Mutations in a nanobody modelled against a Photobacterium DUF4279 domain-containing protein

Target sequence: MKTRYITVDLEIRSHKPFPFLAAFLKQQDTCCEVYPPNEHDPYWATNLSFEPLNNPNDCIEQHCQWLNTMHNKAKQEWDEIEHKCVNIGYETSSQHLAFTEFLSPSIIKRLAEFNLGLGLTLYSINQLEFSNYE

Starting nanobody (VHH) sequence: QVQLQESGGGLVQPGGSLRLSCAASGFTGVTLPTSWVRQAPGEGREWVSDIIGNGRVIYYADSVKGRFTIARDNVKNTLYLLMDSLKSDDTAVYYCARVVRDFFGPDTTIYWGQGTQVTVSS

The two are predicted to dock like this:
Amino acid sequence: MKTRYITVDLEIRSHKPFPFLAAFLKQQDTCCEVYPPNEHDPYWATNLSFEPLNNPNDCIEQHCQWLNTMHNKAKQEWDEIEHKCVNIGYETSSQHLAFTEFLSPSIIKRLAEFNLGLGLTLYSINQLEFSNYE
Amino acid sequence: QVQLQESGGGLVQPGGSLRLSCAASGFTGVTLPTSWVRQAPGEGREWVSDIIGNGRVIYYADSVKGRFTIARDNVKNTLYLLMDSLKSDDTAVYYCARVVRDFFGPDTTIYWGQGTQVTVSS
């Protein structure tokens, strides 16, 4: 089985709450929750998994078009947040020599316009090995 | 403090059903992979099922596909494994696991629960 695209996550971490942005994000998923700071993470944080579509370029393009529809109060909160990214997730495999993904120049420009970082995460969960220590 | 706590295990006859729960506390995100893993006596741990994102992406091992259902309640921060048509081969300690990744960083930690015993026996 080859490495396969899962989806893109929007990841946000902020020093202060962002209730208008959070309400806007719930348009994609009513279960999108904001977590307050705790002893391990001093940020207000949320993650939103996008509808994956066929590939990351289409997913990012469609959802950046949706982000352009933010009303003023949500946009204000968005602009104040420094730690924002999209993270492309894959389920990795060792059954091929290489995995290659191409992000178009237009997508790179979209991310920059929104001050979004780009992360890539390759999950190997089905390949976890454990000690037989008893 | 970060904690994972499983419950719902027990003794059941072949063909029976169980629902396992894994309550999480002290975690900050829920988009990271959350998994059920099992370990039969004298064997290594075997991956069972994953739920990724806000529940949009779900995978199952071939050995449980069609019989087990993973679900997550993001509000309660609880993971479920609904197990139907149980077989003797399903006898194991079942663990939940959560992968936590640093924001923008490469560091990844896996957290494990204490496990709950499932025994399928006539």

The site lay mainly on the target's β-strands, where nonpolar and aromatic residues (Ile6, Tyr123) mixed with charged ones (Arg4, Asp9, Glu11, Arg13), and extended to nearby loops and a helix bearing Ile125. The starting binder met it with all three complementarity-determining regions (CDRs) and part of its framework. Binding was judged from predicted interfaces, so structures and outcomes alike were computed, not measured. Each design was compared with its parent, the best design up to that point. Residues were numbered sequentially along each chain.

(1) With D50S in CDR2 and R101K in CDR3, predicted binding was essentially unchanged. Lys101 kept the arginine's salt bridge to target Glu11, suggesting that either positive side chain could serve. Ser50 lost the aspartate's contact with target Ile125, and the binder shifted, giving up further packing on that helix. Neither mutation was kept.

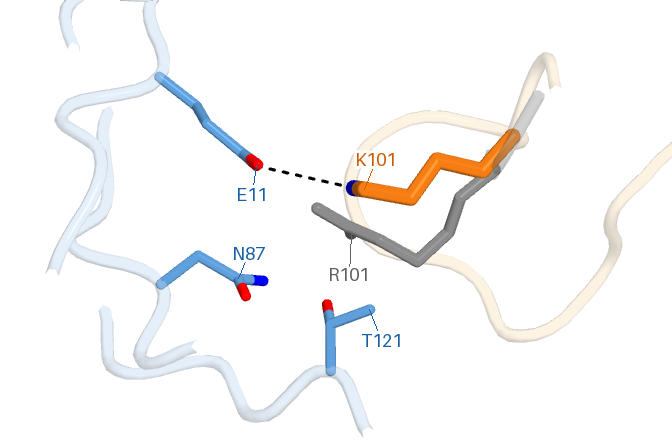
R101K near target Glu11, Asn87 and Thr121, with the old side chain in gray, the new one in orange and target residues in blue. Only one of the repeated predictions is pictured each time, with dashes for its possible hydrogen bonds; a bond that most other predictions lack is treated as absent in the text.

(2) The design carrying T28H and T31I in CDR1 outperformed the parent in silico. Thr28 had only grazed a target loop, whereas His28 lay against its Tyr35 and Asp41 and hydrogen-bonded to its Asn38. Ile31 gave up the threonine's hydrogen bond to target Asn47. The longer reach of the polar histidine ring may have outweighed that loss, although the mutations were not separated. Both were carried forward.

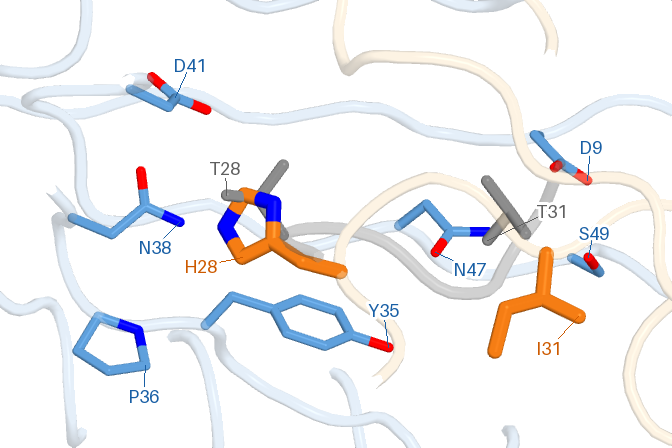
T28H and T31I with target Tyr35, Asn38, Asp41 and Asn47.

(3) R101Y and F103T, both in CDR3, greatly reduced predicted binding. In the parent, Arg101 paired with target Glu11, and Phe103 rested against target Arg13, Tyr35, Ala45 and Thr46. The variant could not be placed reliably on the target, so its contacts were unknown. Removing a charge and a broad ring together plausibly left CDR3 poorly anchored. The parent was retained.

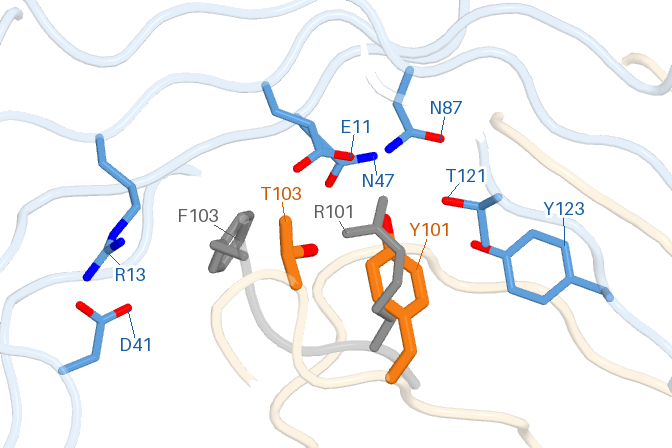
F103T and R101Y in superimposed designs, with target Glu11, Arg13 and Asn47.

(4) P33V in CDR1 gave a design expected to be a stronger binder. Pro33 had no persistent target contact in the parent, while Val33 packed against target Tyr123, as did binder Ile52 after leaving target Ile6. Binder Asn54 also gained a hydrogen bond to target Ser49, though His28 lost its bond to target Asn38. Valine may have helped through nonpolar packing or by freeing the backbone from proline's constraint. The mutation was kept.

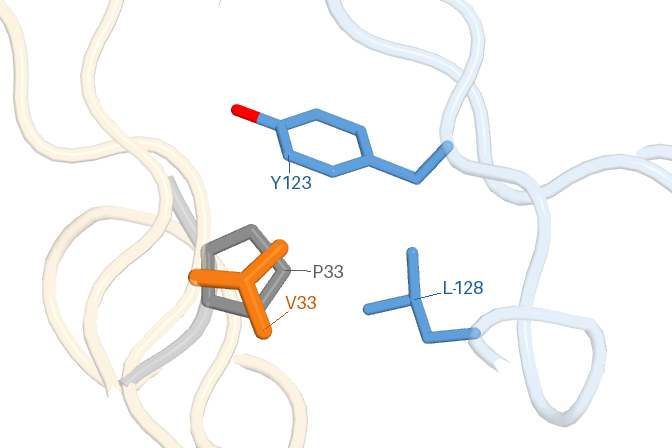
P33V in superimposed designs, with target Tyr123 and Leu128.

(5) G53S and V57P in CDR2, combined with P106T and D107E in CDR3, improved predicted binding. In a shifted pose, Ser53 hydrogen-bonded to target Ser49, while Pro57 lost the valine's contact with target Ile6. Binder positions 106 and 107 had no lasting partner before or after. The new hydrogen bond offered one explanation, but no single mutation could be credited. All four entered the parent.

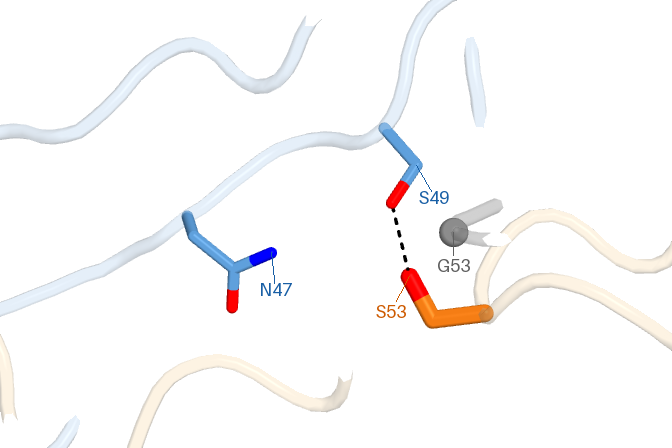
G53S in superimposed designs, with target Asn47 and Ser49.

(6) The CDR2 mutant Y59L underperformed the parent in silico. Both tyrosine and leucine merely brushed the target around Arg4, so their direct contacts explained little. The pose moved, however, and binder Val30, Ile52 and Asn54 lost contacts with target Glu11, Thr7 and the Ser49 backbone, respectively. New contacts made by binder His28 and Ile52 apparently did not compensate. Tyr59 stayed.

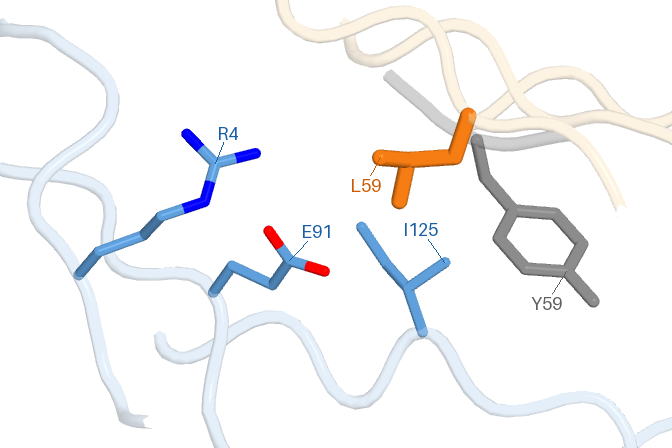
Y59L in superimposed designs, with target Arg4, Glu91 and Ile125.

(7) With L32R in CDR1 and I58M in CDR2, predicted binding was improved. Leu32 had packed only against target Tyr123. Arg32 kept that contact, stretched across target Ile6, Thr7 and Gly89, formed a salt bridge with Asp9 and hydrogen-bonded to both the side chain and backbone of Asn87. Its long aliphatic stem and charged tip appeared well matched to this partly nonpolar, partly acidic surface. Met58 touched target Ile6 as isoleucine had. Both mutations were carried forward.

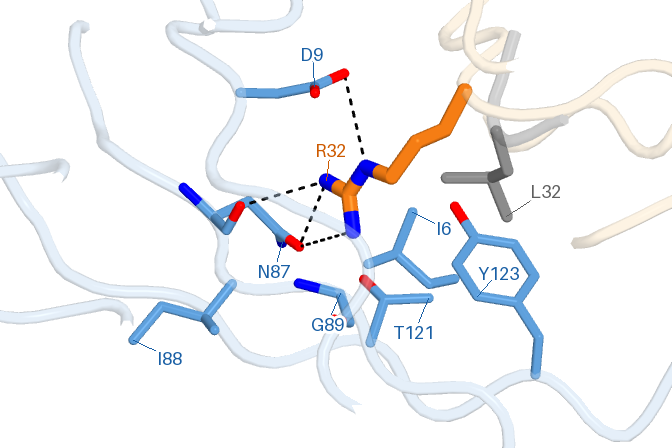
L32R with target Ile6, Asp9, Asn87 and Tyr123.

(8) I31T and R32G in CDR1 produced what was expected to be a much weaker binder. Glycine, lacking a side chain, retained none of the arginine's network around target Asp9, Asn87 and Tyr123. The hydrogen bond that the parent's Ile31 backbone made to target Asn47 also disappeared. Loss of the arginine was probably the larger cost, although the pair did not isolate it. Both mutations were discarded.

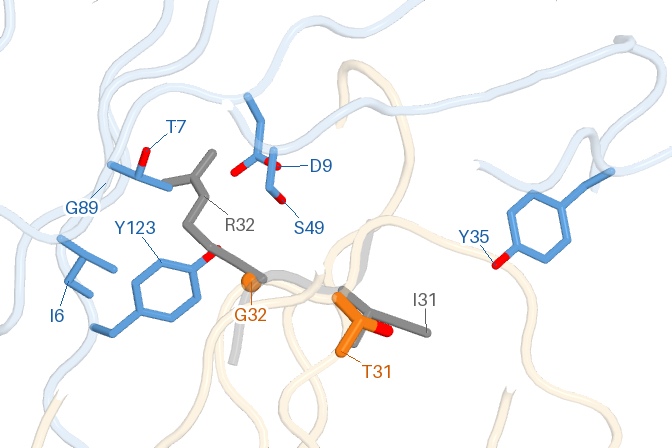
R32G and I31T with target Ile6, Asp9, Tyr35 and Tyr123.

(9) The CDR2 pair I52Y and Y59Q underperformed by a wide margin in silico. Both new side chains hydrogen-bonded to target Glu91 and preserved the earlier packing on target Ile6 and Arg4. Elsewhere, binder Ile31 lost its bond to target Asn47, Trp47 its contact with target Ile125, and Arg72 its salt bridge to target Asp29. The added hydrogen bonds may have come at the expense of the wider fit. The parent was unchanged.

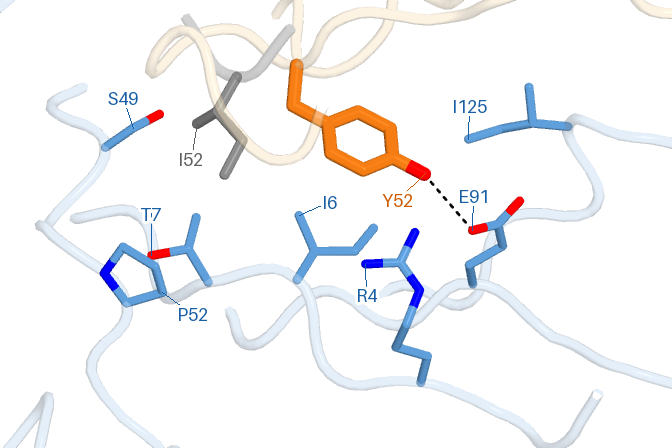
I52Y with target Arg4, Ile6 and Glu91.

(10) When R32L in CDR1 was combined with N54S in CDR2, predicted binding fell sharply. Ser54 lay against target Ser49 just as asparagine had. Leu32 reached target Thr121 and Tyr123 but had no polar group to offer Asp9 or Asn87, making it the likelier cause. Neither mutation was adopted.

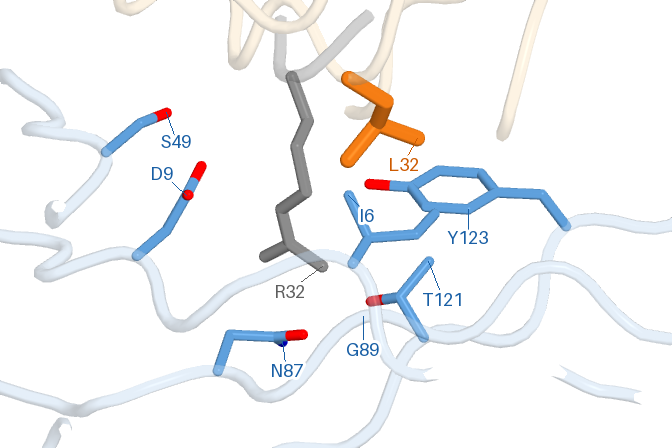
R32L with target Asp9, Asn87, Thr121 and Tyr123.

(11) R32L alone greatly reduced predicted binding. Of the arginine's partners, leucine kept only target Tyr123, and binder Ile31, Val33 and Tyr59 again lost their contacts with target Asn47, Ile6 and Arg4. Because Met58 remained, this reversion isolated the contribution of Arg32 and suggested that nonpolar packing could not replace its reach and polar bonds. Arg32 was retained.

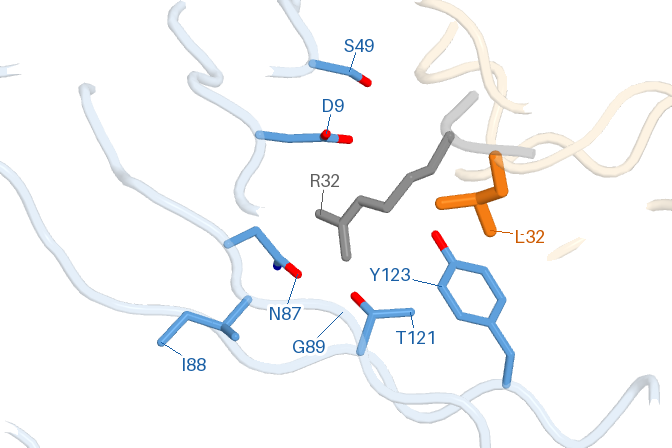
R32L with target Asp9, Asn87, Gly89 and Tyr123.

(12) A design with G29L and R32S in CDR1 and R101Y and F103D in CDR3 was expected to be a far weaker binder. No reliable placement on the target emerged. Gly29 had made only glancing contact, but the other mutations removed the positive partners of target Asp9 and Glu11, along with the ring that lay on target Tyr35 and Ala45. A more negative binder surface probably suited these acidic residues poorly. The design was dropped.

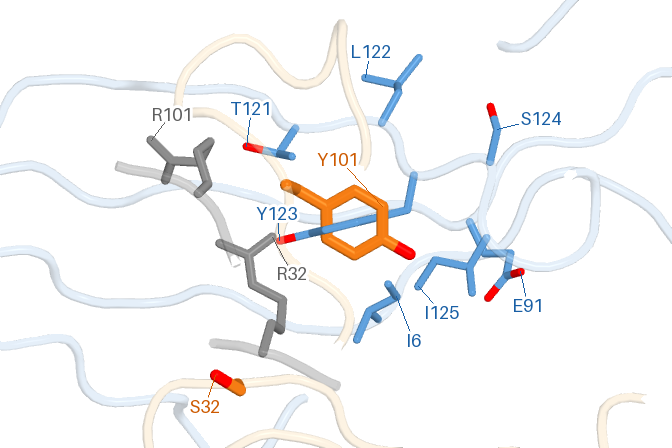
R32S and R101Y in superimposed designs, with target Ile6, Glu91, Thr121 and Tyr123.

(13) With V99I and F103K in CDR3, the design strongly underperformed the parent in silico. Ile99 kept the valine's contact with target Ile125 but not Tyr123. Lys103 left target Tyr35, Thr46 and Asn47 for Arg13, Asp41 and the Tyr43 backbone. As the pose shifted, binder Arg32 gained a salt bridge to target Glu11 but lost its packing on Ile6 and Thr7. Changes in CDR3 thus seemed able to unsettle CDR1. Neither mutation was kept.

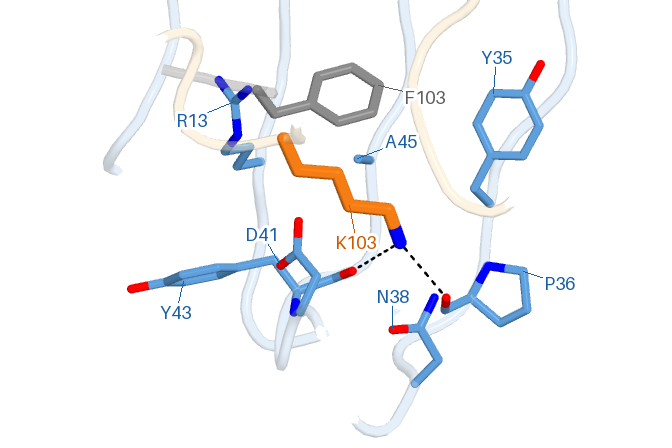
F103K with target Arg13, Tyr35, Asp41, Tyr43 and Ala45.

(14) F27A in CDR1, R56G and Y59W in CDR2, and F103M in CDR3 together reduced predicted binding severely. Gly56 forfeited the arginine's salt bridge to target Glu51 and its packing on Pro52. Met103 covered much of the phenylalanine's patch but not target Tyr35, which hydrogen-bonded to the binder's Ala27 backbone, while Trp59 still met target Arg4. In the altered pose, binder Arg32 no longer packed against target Thr7 or Asp9. Any of these losses could have contributed, and the parent stood.

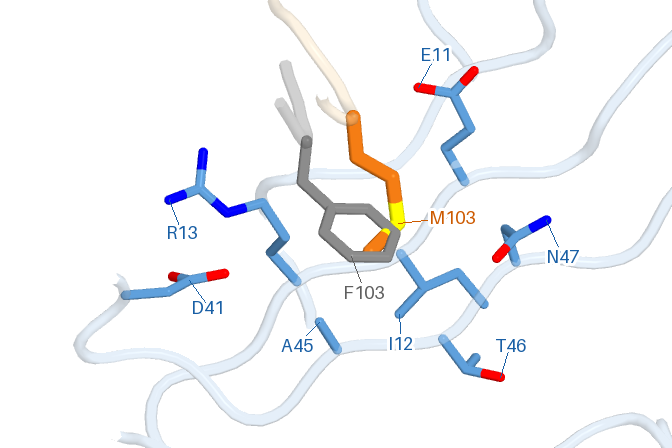
F103M with target Glu11, Ala45, Thr46 and Asn47.

(15) I31T in CDR1 with I52P in CDR2 was expected to give a much weaker binder. Position 31 lost its backbone hydrogen bond to target Asn47, and position 52 its packing on target Ile6. The binder also moved, breaking the salt bridge between its Arg32 and target Asp9. Proline may have distorted CDR2, though its effect could not be separated from that of threonine. Both isoleucines were retained.

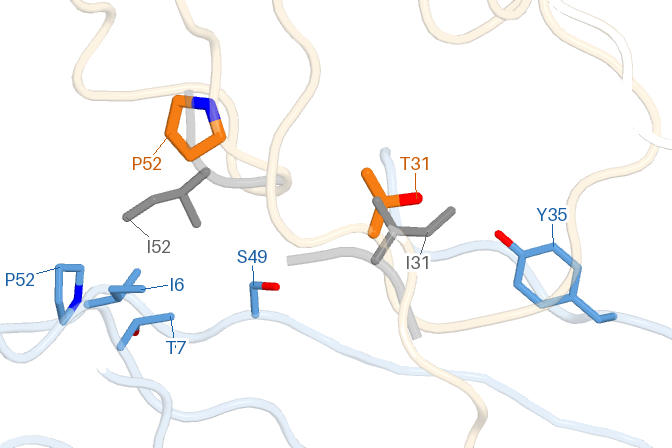
I52P and I31T with target Ile6, Thr7, Tyr35 and Ser49.

(16) The combination of V30Y in CDR1, I52S in CDR2, and F104Y and I110L in CDR3 greatly underperformed in silico. Phe104 had nestled among target Glu11 to Arg13 and His83 to Cys85, with a backbone hydrogen bond to Glu11, whereas Tyr104 only skimmed target Arg13 and Asp41. Its added hydroxyl may not have fitted. Ser52 lost target Ile6, as did binder Arg32 in the shifted pose. Tyr30 kept the valine's contacts and added target Thr46, while position 110 remained peripheral. No single cause was established, and the design was set aside.

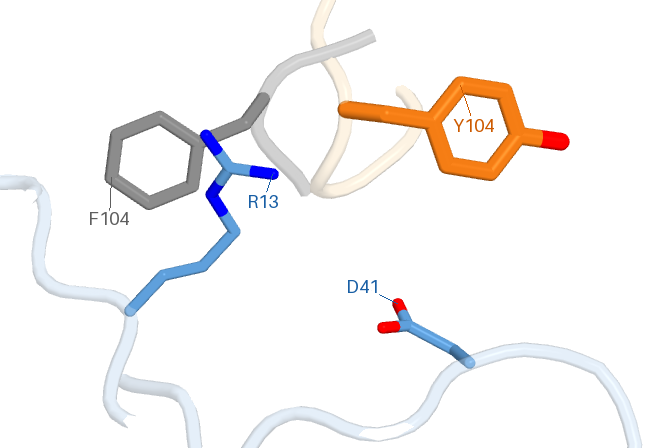
F104Y in superimposed designs, with target Arg13 and Asp41.

Design 7 was the best overall and was expected to be a far stronger binder than the starting nanobody. It carried T28H, T31I, L32R, P33V, G53S, V57P, I58M, P106T and D107E, and its interface was predicted with confidence.

Final sequence: QVQLQESGGGLVQPGGSLRLSCAASGFHGVIRVTSWVRQAPGEGREWVSDIISNGRPMYYADSVKGRFTIARDNVKNTLYLLMDSLKSDDTAVYYCARVVRDFFGTETTIYWGQGTQVTVSS

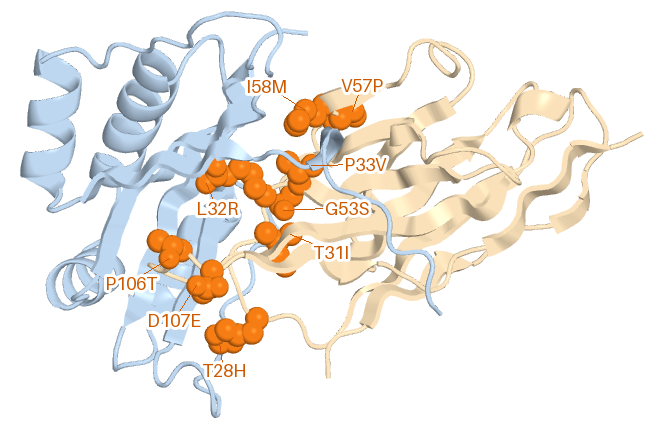
The whole final complex, with the target in pale blue, the binder in pale orange and side chains differing from the start as orange spheres.

Overall, the predictions favored a binder that met the target's acidic residues with positive charges and surrounded them with nonpolar packing. Single mutations supported arginine over leucine at binder position 32, reaching target Asp9 and Asn87, as well as valine over proline at 33 and tyrosine over leucine at 59. Combined mutations pointed less directly to positive side chains at 101 and 56, facing target Glu11 and Glu51, and to phenylalanines at 103 and 104, lying on the strands. They likewise suggested isoleucine at 52 against target Ile6 and histidine at 28 beside the target's Tyr35 loop. The predictions disfavored designs that shortened Arg32, replaced Ile52 or either CDR3 phenylalanine, or gained local hydrogen bonds while loosening the hold of CDR1 on the target's strands.